An antibody Fv against a Leptonema illini DNA polymerase beta domain

The starting antibody covers a surface of helices, strands and loops on the DNA polymerase beta domain protein region from Leptonema illini. Its heavy variable domain (VH) lies over the helices and reaches neighbouring strands, while its light variable domain (VL) follows the target's C-terminal stretch. All structures and outcomes here come from computation, with no affinity measured.

Target: MGLELTAELANICAKWQISQLSVFGSFARGQARADSDIDLLVVFAPSAQIGLLDHVRMQRDFESYFGRPVDIITQSALDRMSNSARKEDIVKHLKIIYAA

Starting design: VH: QVQLVQSGAEMKKPGASVKVSCKASGYTSSLSFIHWVRQAPGQGLEWMGWIIISIGVTNYAQKFQDWVTMTRDTSINTAYMELRLRSDDTAVYYCARNSPDRSFFIPADWGQGTLVTVSS VL: DIQMTQSPSFLSASVGDRVTITCRASQGINRLLAWYQQKPGKAPKLLIYAASKLERGVPSRFGGSGSGTEFTLTISSLQPEDFATYYCQQIITADPTFGPGTKVEIK

Computed backbone of the complex, before any changes:
């Protein structure tokens, strides 16, 4: 089961200059429960300038859209992640929702 | 300009292994996926798997899970694909890289291909 | 695994013709489809990503459309350099699979 791309979701991605939005975790595996958070991986366009306050605003936009808590990992945060088993699990089970 | 340069053609016997190299030049993101795709003579494209050069994480197509090994050398920005060959593994083997601002899973920039011929 | 099919397997066409190639996925892939052109002896070249977006340097006579499970590649006026094999690829999962290809030959 995958999440459907809507015009509203595409507009959020465009607002934040996102070049790729992906799910991972329980949603990507089709194992999400009614109370599951949505795990998102965000890749920004090379020209994007995203600060710390932008991360909070972006998370609120996605939470409002999905109607539930989201956890967002950026590409740079994934790069810096020290737990190699978790990195592997994330990238191997990505399901892409949006590509610019 | 981004370039992927592959090692030269190989002639092998069944049971031997081949190791094809793919050197990337130009800008790369930290999550640069190098895909390996093969094409038997007169046949279509077959995705074999990918490796992320920076962290060494691999993902193989189910068909190749026990036969292929993908590795890399980050110091020379080079990916490798090693395959234990059977007689039906004659093909051109391509490497390809995702574009920095496109999906990880799109092989956008392609190497020139390496012909591996398996003859008994 | 997501299975990809293409139709037709072959087509014969003349310079100037409008050409349409269809790609179908075994399950929904949103718009996460790429199209490639491959000429004999050459590596594939990315033409279209995200179902309809042209890669840089691709002539405007190429167009893509579709979502879900059915997609098309259209060449509005076939040129001599367009005789090639065309492949679709689903790009929604970490194991992106290719369609079997459509060969476009000169009539």
């Amino acid at each position: 089961m995958g999440l459907e791309l809507t015009a509203e979701l595409a507009n959020i991605c465009a607002k934040w200059q996102i070049s790729q939005l992906s799910v991972f975790g329980s949603f990507a595996r089709g194992q999400a429960r009614a109370d599951s958070d949505i795990d998102l991986l965000v890749v920004f366009a090379p020209s994007a300038q995203i600060g710390l306050l932008d991360h909070v605003r972006m998370q609120r936009d996605f939470e409002s859209y999905f109607g539930r808590p989201v956890d967002i990992i950026t590409q740079s945060a994934l790069d810096r992640m020290s737990n190699s088993a978790r990195k592997e699990d994330i990238v191997k089970h990505l399901k892409i929702i949006y590509a610019a | 300009q981004v370039q992927l340069v592959q090692s030269g053609a190989e002639m092998k016997k069944p049971g031997a292994s081949v190791k094809v190299s793919c050197k990337a030049s130009g800008y790369t993101s930290s999550l640069s996926f190098i895909h390996w795709v093969r094409q038997a003579p007169g046949q279509g494209l077959e995705w074999m798997g990918w490796i992320i050069i920076s962290i060494g994480v691999t993902n193989y197509a189910q068909k190749f899970q026990d036969w292929v090994t993908m590795t890399r050398d980050t110091s020379i920005n080079t990916a490798y694909m090693e395959l234990r060959l059977r007689s039906d593994d004659t093909a051109v083997y391509y490497c390809a890289r995702n574009s920095p601002d496109r999906s990880f899973f799109i092989p956008a920039d392609w190497g020139q291909g390496t012909l591996v011929t398996v003859s008994s | 695994d997501i299975q990809m099919t293409q139709s037709p397997s072959f087509l014969s066409a003349s310079v100037g013709d409008r050409v349409t190639i269809t790609c179908r996925a075994s399950q929904g892939i949103n718009r996460l489809l790429a199209w490639y052109q491959q000429k004999p002896g050459k590596a594939p070249k990315l033409l279209i990503y995200a179902a309809s977006k042209l890669e840089r340097g691709v002539p405007s006579r190429f167009g893509g459309s579709g979502s879900g499970t059915e997609f098309t590649l259209t060449i509005s006026s076939l040129q001599p350099e367009d005789f090639a094999t065309y492949y679709c690829q689903q790009i929604i999962t970490a194991d992106p699979t290719f369609g079997p290809g459509t060969k476009v030959e000169i009539k």

Residues are numbered sequentially along each chain, without an antibody numbering scheme. Each design is built from, and compared with, the best design so far.

1. Would you keep or drop the VH S30Y/F105Y design? Result: Drop it; predicted binding suffers greatly. In the starting design, VH S30 in CDR-H1 hydrogen-bonds to target D79, and VH F105 in CDR-H3 rests against target L94 and I96. The new design cannot be placed reliably on the target, so its contacts are unknown. One change adds a bulky ring and the other only a hydroxyl, but this pairing cannot show which is responsible.

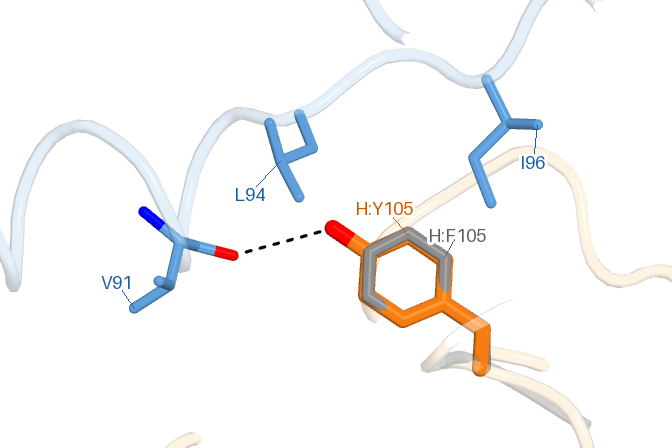
VH F105Y beside target V91, L94 and I96, with the old side chain gray, the new one orange and target residues blue, as in all close-ups. The close-ups each come from a single predicted structure, whose polar contacts are dashed; the description keeps to bonds found in a majority of the models.

2. Suppose VL A94Y were present. Would the antibody become a poorer binder? Result: Yes, it is predicted to be a much poorer one. VL A94 in CDR-L3 sits against target K92, and with tyrosine there, no dependable binding arrangement emerges. A space that suits alanine's methyl group may be too tight for an aromatic ring.

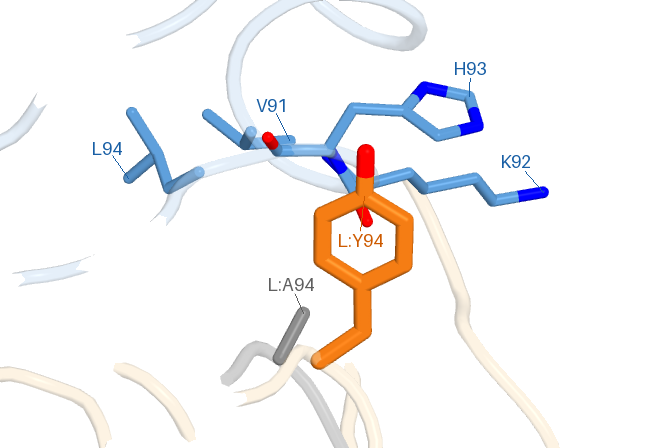
VL A94Y, laid onto the earlier design's pose, with target V91, K92, H93 and L94.

3. What does VH N59D do to binding? Result: It impairs predicted binding. VH N59 in CDR-H2 lies against target K92, so an aspartate might seem a natural partner for that positive charge. Yet the modelled complex becomes uncertain, leaving no contacts to explain the loss. A nearby opposite charge does not guarantee a useful salt bridge.

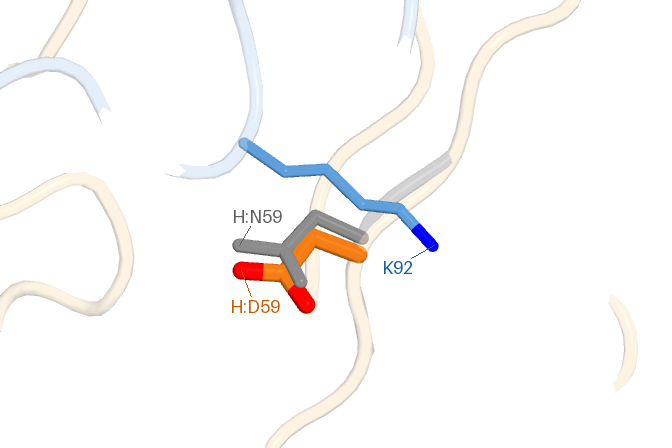
VH N59D with target K92.

4. Is VL I92S better, worse or the same for binding the target? Result: Far better, by prediction, and it is carried forward. VL I92 in CDR-L3 touches target K95 and forms a backbone-to-backbone hydrogen bond with target I96. Serine gives up the first contact, keeps the bond and adds another from its hydroxyl to the I96 backbone. Elsewhere, VL N30 gains hydrogen bonds to the backbone of target L5 and I97, and VH V57 reaches target K92, while VH L31 leaves target Q75 and VH F104 loses its packing with target Q20. A small polar side chain probably lets VL settle closer to the target's strand.

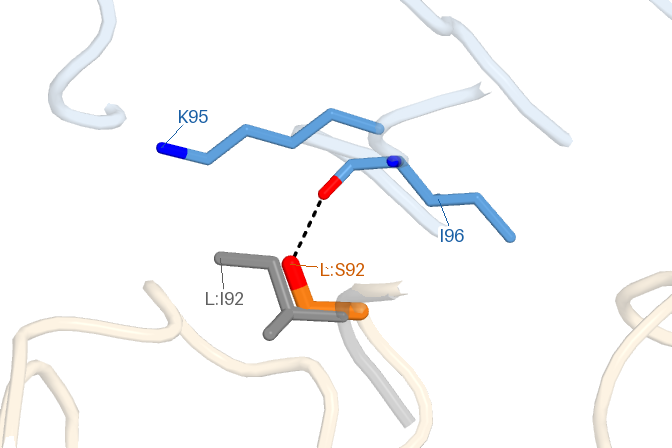
VL I92S with target K95 and I96.

5. How would VL L32I change the interaction with the target? Result: It is predicted to strengthen it, and this becomes the best design so far. By now, VL L32 in CDR-L1 lies along target I96, I97 and Y98; isoleucine keeps these neighbours and adds A99. VH F33 gains contact with target V91 as VH I52 loses it, and VH V57 and VL A50 part from target K92 and A99, respectively. Isoleucine is the same size as leucine but branches nearer the backbone, which may fit this hydrophobic strand better.

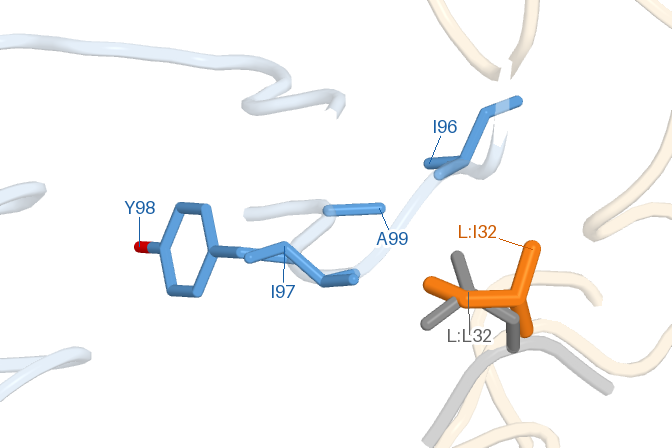
VL L32I with target I96, I97, Y98 and A99.

6. What is the expected affinity change for VL I32F? Result: A large decrease. VL I32 spans target I96 through A99, whereas the phenylalanine design finds no trustworthy position on the target. Both side chains are hydrophobic, so the larger, rigid ring is the likely difficulty.

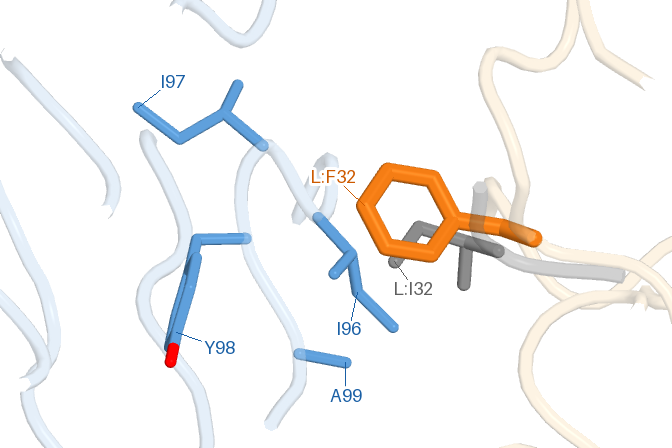
VL I32F with target I96, I97, Y98 and A99.

7. Would you keep or drop VL I32V/S92L? Result: Drop it; modelled binding falls sharply. Of the stretch from target I96 to A99 that VL I32 covers, the shorter valine reaches only I96. VL L92 keeps the backbone hydrogen bond to target I96 and also leans against that residue. Reduced coverage at VL 32 and renewed bulk at VL 92 could each hurt, but their effects are not separated.

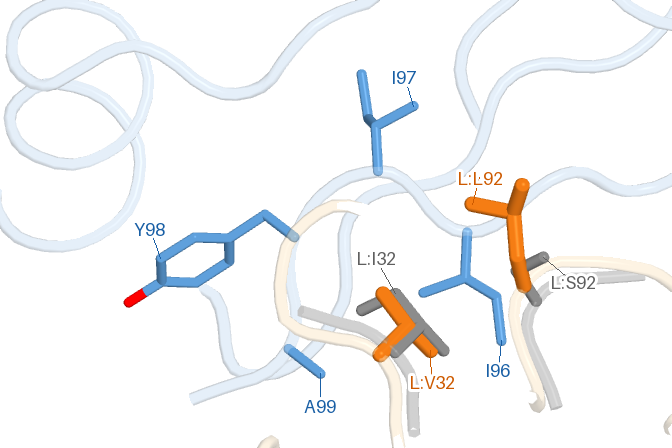
VL I32V/S92L with target I96, I97, Y98 and A99.

8. Suppose VH T58D and VL R31K were both present. Would the antibody bind more poorly? Result: No, it is predicted to be about as good as before, and neither change is kept. VH 58 in CDR-H2 hydrogen-bonds to target K92 through its own backbone, which aspartate does just as threonine did. In CDR-L1, lysine preserves the contact of VL R31 with target L5, plausibly because both have long, flexible stems. VH L31 loses touch with target D79 at no evident cost.

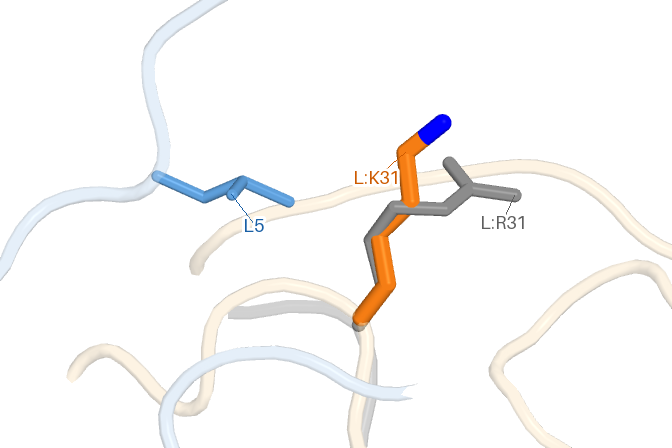
VL R31K with target L5.

9. What does VL N30S do to binding? Result: It impairs binding in the prediction. VL N30 in CDR-L1 bridges the two ends of the target chain, hydrogen-bonding to the backbone of L3, L5 and I97 and nestling against E4, L5 and I97. Serine holds only I97, although VL G28 gains a backbone hydrogen bond to target K95. Asparagine's longer amide, which both donates and accepts hydrogen bonds, seems to provide a bridge that a short hydroxyl cannot.

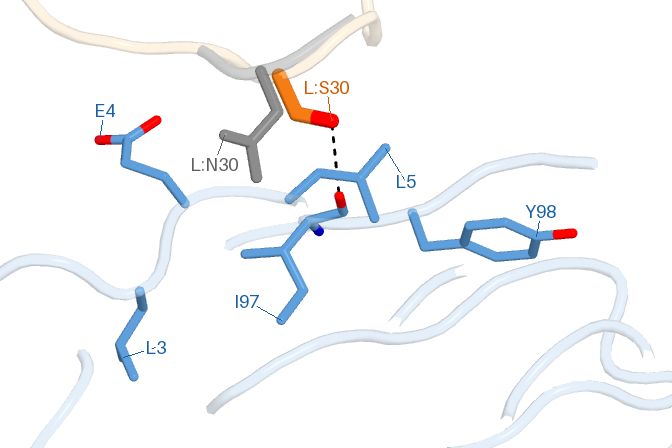
VL N30S with target L3, E4, L5, I97 and Y98.

10. Is VL G28L better, worse or the same for binding? Result: About the same, as computed, so glycine stays. VL G28 in CDR-L1 only grazes target K95. Leucine meets target E4 and makes a backbone hydrogen bond to K95. These additions bring no clear benefit, perhaps because a nonpolar side chain gains little beside a charged residue at the interface's edge.

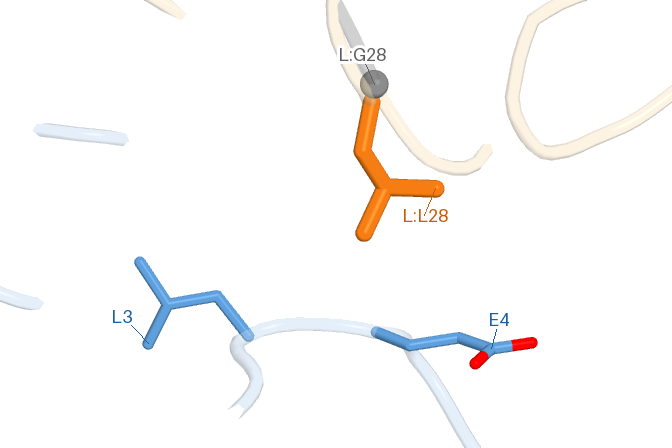
VL G28L with target L3 and E4.

11. How would VL R31K/A50K change the interaction? Result: It is predicted to weaken it greatly. Lysine at VL 50 in CDR-L2 presses against target A99, where alanine only brushed A99 and A100, and VL 31 loses its steady contact with target L5. VH F104 shifts from target L41 and V43 toward V91, and VH F105 leaves target I96. Since VL R31K was tolerated in design 8, suspicion falls on the long, charged side chain at VL 50, though it is not tested alone.

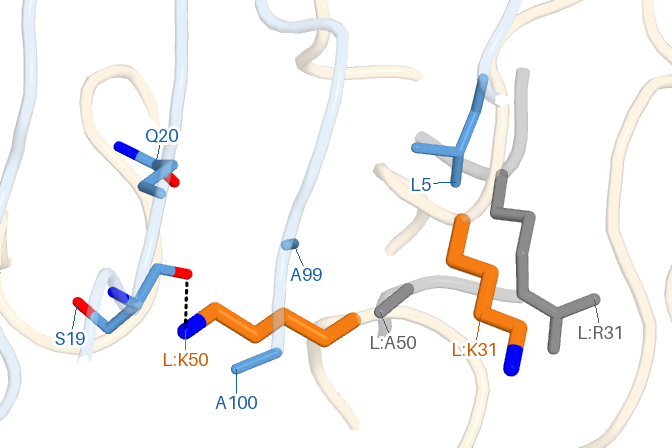
VL R31K/A50K with target L5, S19, Q20, A99 and A100.

12. What is the expected affinity change for VL R31G? Result: A decrease. Glycine has no side chain to replace arginine against target L5. Farther away, VH F104 loses target L41, V43 and Q75, suggesting that this CDR-L1 position helps set how the whole antibody sits.

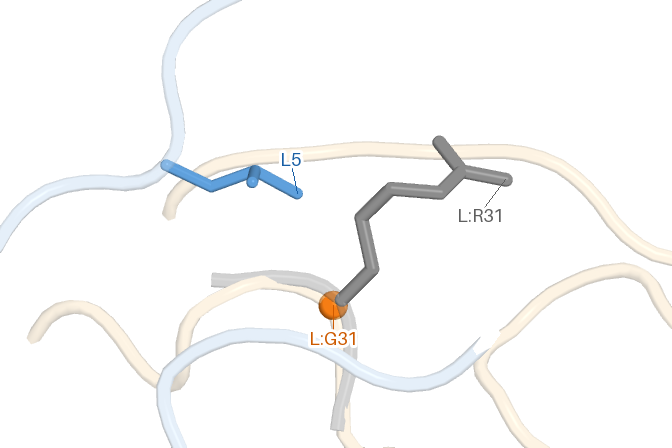
VL R31G with target L5.

13. Would you keep or drop VL R31Y? Result: Drop it; binding is predicted to suffer badly. Tyrosine retains arginine's contact with target L5 and adds a hydrogen bond to the backbone of target A99. However, VL N30 loses its bond to target L3, VL I32 loses target A99, and VH L31 loses target L78. The ring may displace its neighbours, costing more than the new bond returns.

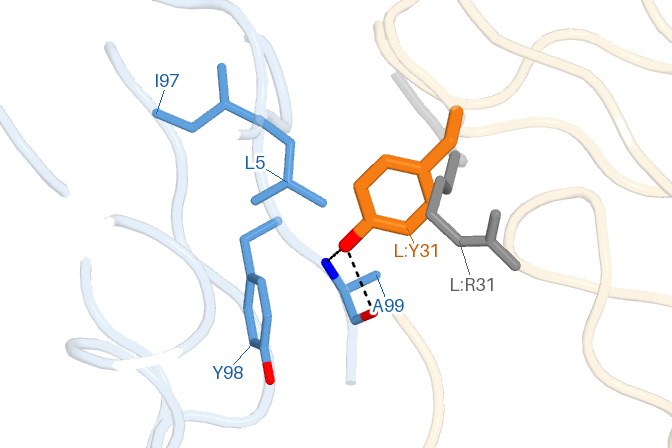
VL R31Y with target L5, I97, Y98 and A99.

14. Suppose VL R31F/I91R were present. Would the antibody become a poorer binder? Result: Yes, far poorer according to the prediction. Beforehand, VL R31 touches target L5, and VL I91 in CDR-L3 only skims target I96. Afterward, the binding arrangement is too uncertain to read. The ring at VL 31 recalls design 13, but a charge near hydrophobic target I96 could also be costly, so neither change can be singled out.

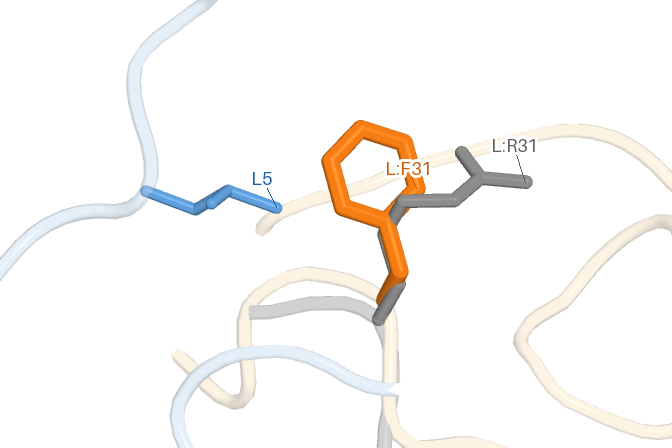
VL R31F with target L5.

15. What does VH I55W/F105Y do to binding? Result: It enhances predicted binding, and both changes are carried forward. VH I55 in CDR-H2 touches only target K87; tryptophan spreads across target L78, K87 and V91 and hydrogen-bonds to D79. VH Y105 keeps phenylalanine's contacts with target L94 and I96 and adds a hydrogen bond to the V91 backbone. VH L31 trades target L78 and D79 for Q75, while VH I52 and V57 regain target V91 and K92, respectively. Each new side chain offers a nonpolar face plus a polar group, but the credit cannot be divided. The presence of VH F105Y here points to VH S30Y as the trouble in design 1, although the backgrounds differ.

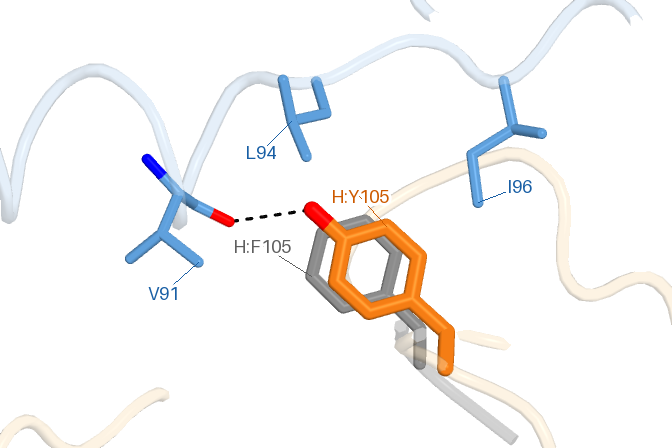
VH F105Y with target V91, L94 and I96.

16. Is VH S30R better, worse or the same for binding? Result: The same, as far as the prediction can tell, so serine stays. VH S30 now has only marginal contact with target D79, and arginine comes no closer to engaging it. With no salt bridge in the model, the added charge appears to have little to act on.

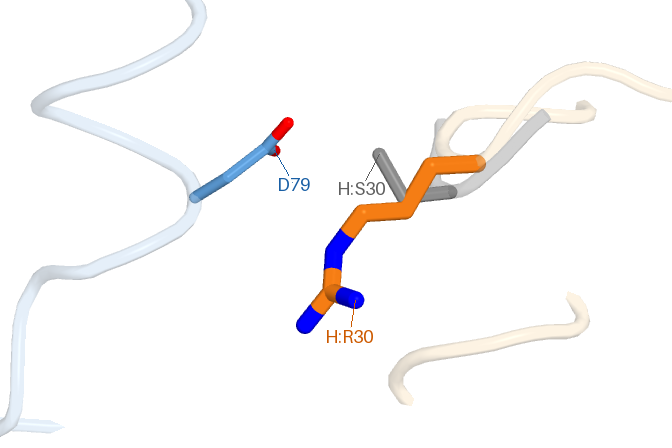
VH S30R with target D79.

The best design overall is design 15, which carries VH I55W/F105Y and VL L32I/I92S. It is predicted to bind far better than the starting design, and its interface is modelled with confidence.

Final design: VH: QVQLVQSGAEMKKPGASVKVSCKASGYTSSLSFIHWVRQAPGQGLEWMGWIIISWGVTNYAQKFQDWVTMTRDTSINTAYMELRLRSDDTAVYYCARNSPDRSFYIPADWGQGTLVTVSS VL: DIQMTQSPSFLSASVGDRVTITCRASQGINRILAWYQQKPGKAPKLLIYAASKLERGVPSRFGGSGSGTEFTLTISSLQPEDFATYYCQQISTADPTFGPGTKVEIK

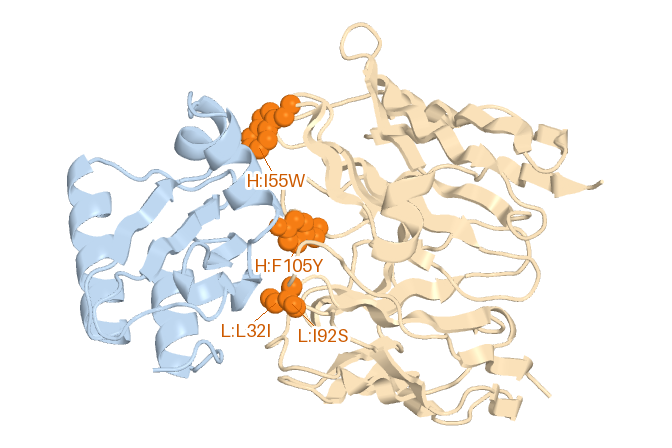
The whole final complex, with the target pale blue, the binder pale orange and the side chains that differ from the start as orange spheres.

Along the target's C-terminal strand, the predictions favor close fit and backbone hydrogen bonds. They favor small, polar serine at VL 92 beside target I96, isoleucine at VL 32 along target I96 to A99, and asparagine at VL 30 linking target L3 and L5 to I97. VL 31 appears best served by a long, flexible side chain, arginine or possibly lysine, against target L5.

On the VH side, the favored design uses aromatics. VH F104 covers target Q20, L41, V43, Q75 and L94, while VH F33, W50 and I52 gather around target V91, though none of these is varied. VH W55 and Y105, favored as a pair, combine hydrophobic contact with hydrogen bonds to target D79 and the V91 backbone.

The predictions argue against aromatic rings at VL 31, 32 and 94, glycine at VL 31, serine at VL 30 and aspartate at VH 59. With less certainty, because they appear only in pairs, they also discourage VH S30Y and VL I32V, A50K, I91R and S92L. Leucine at VL 28 and arginine at VH 30 bring no predicted gain.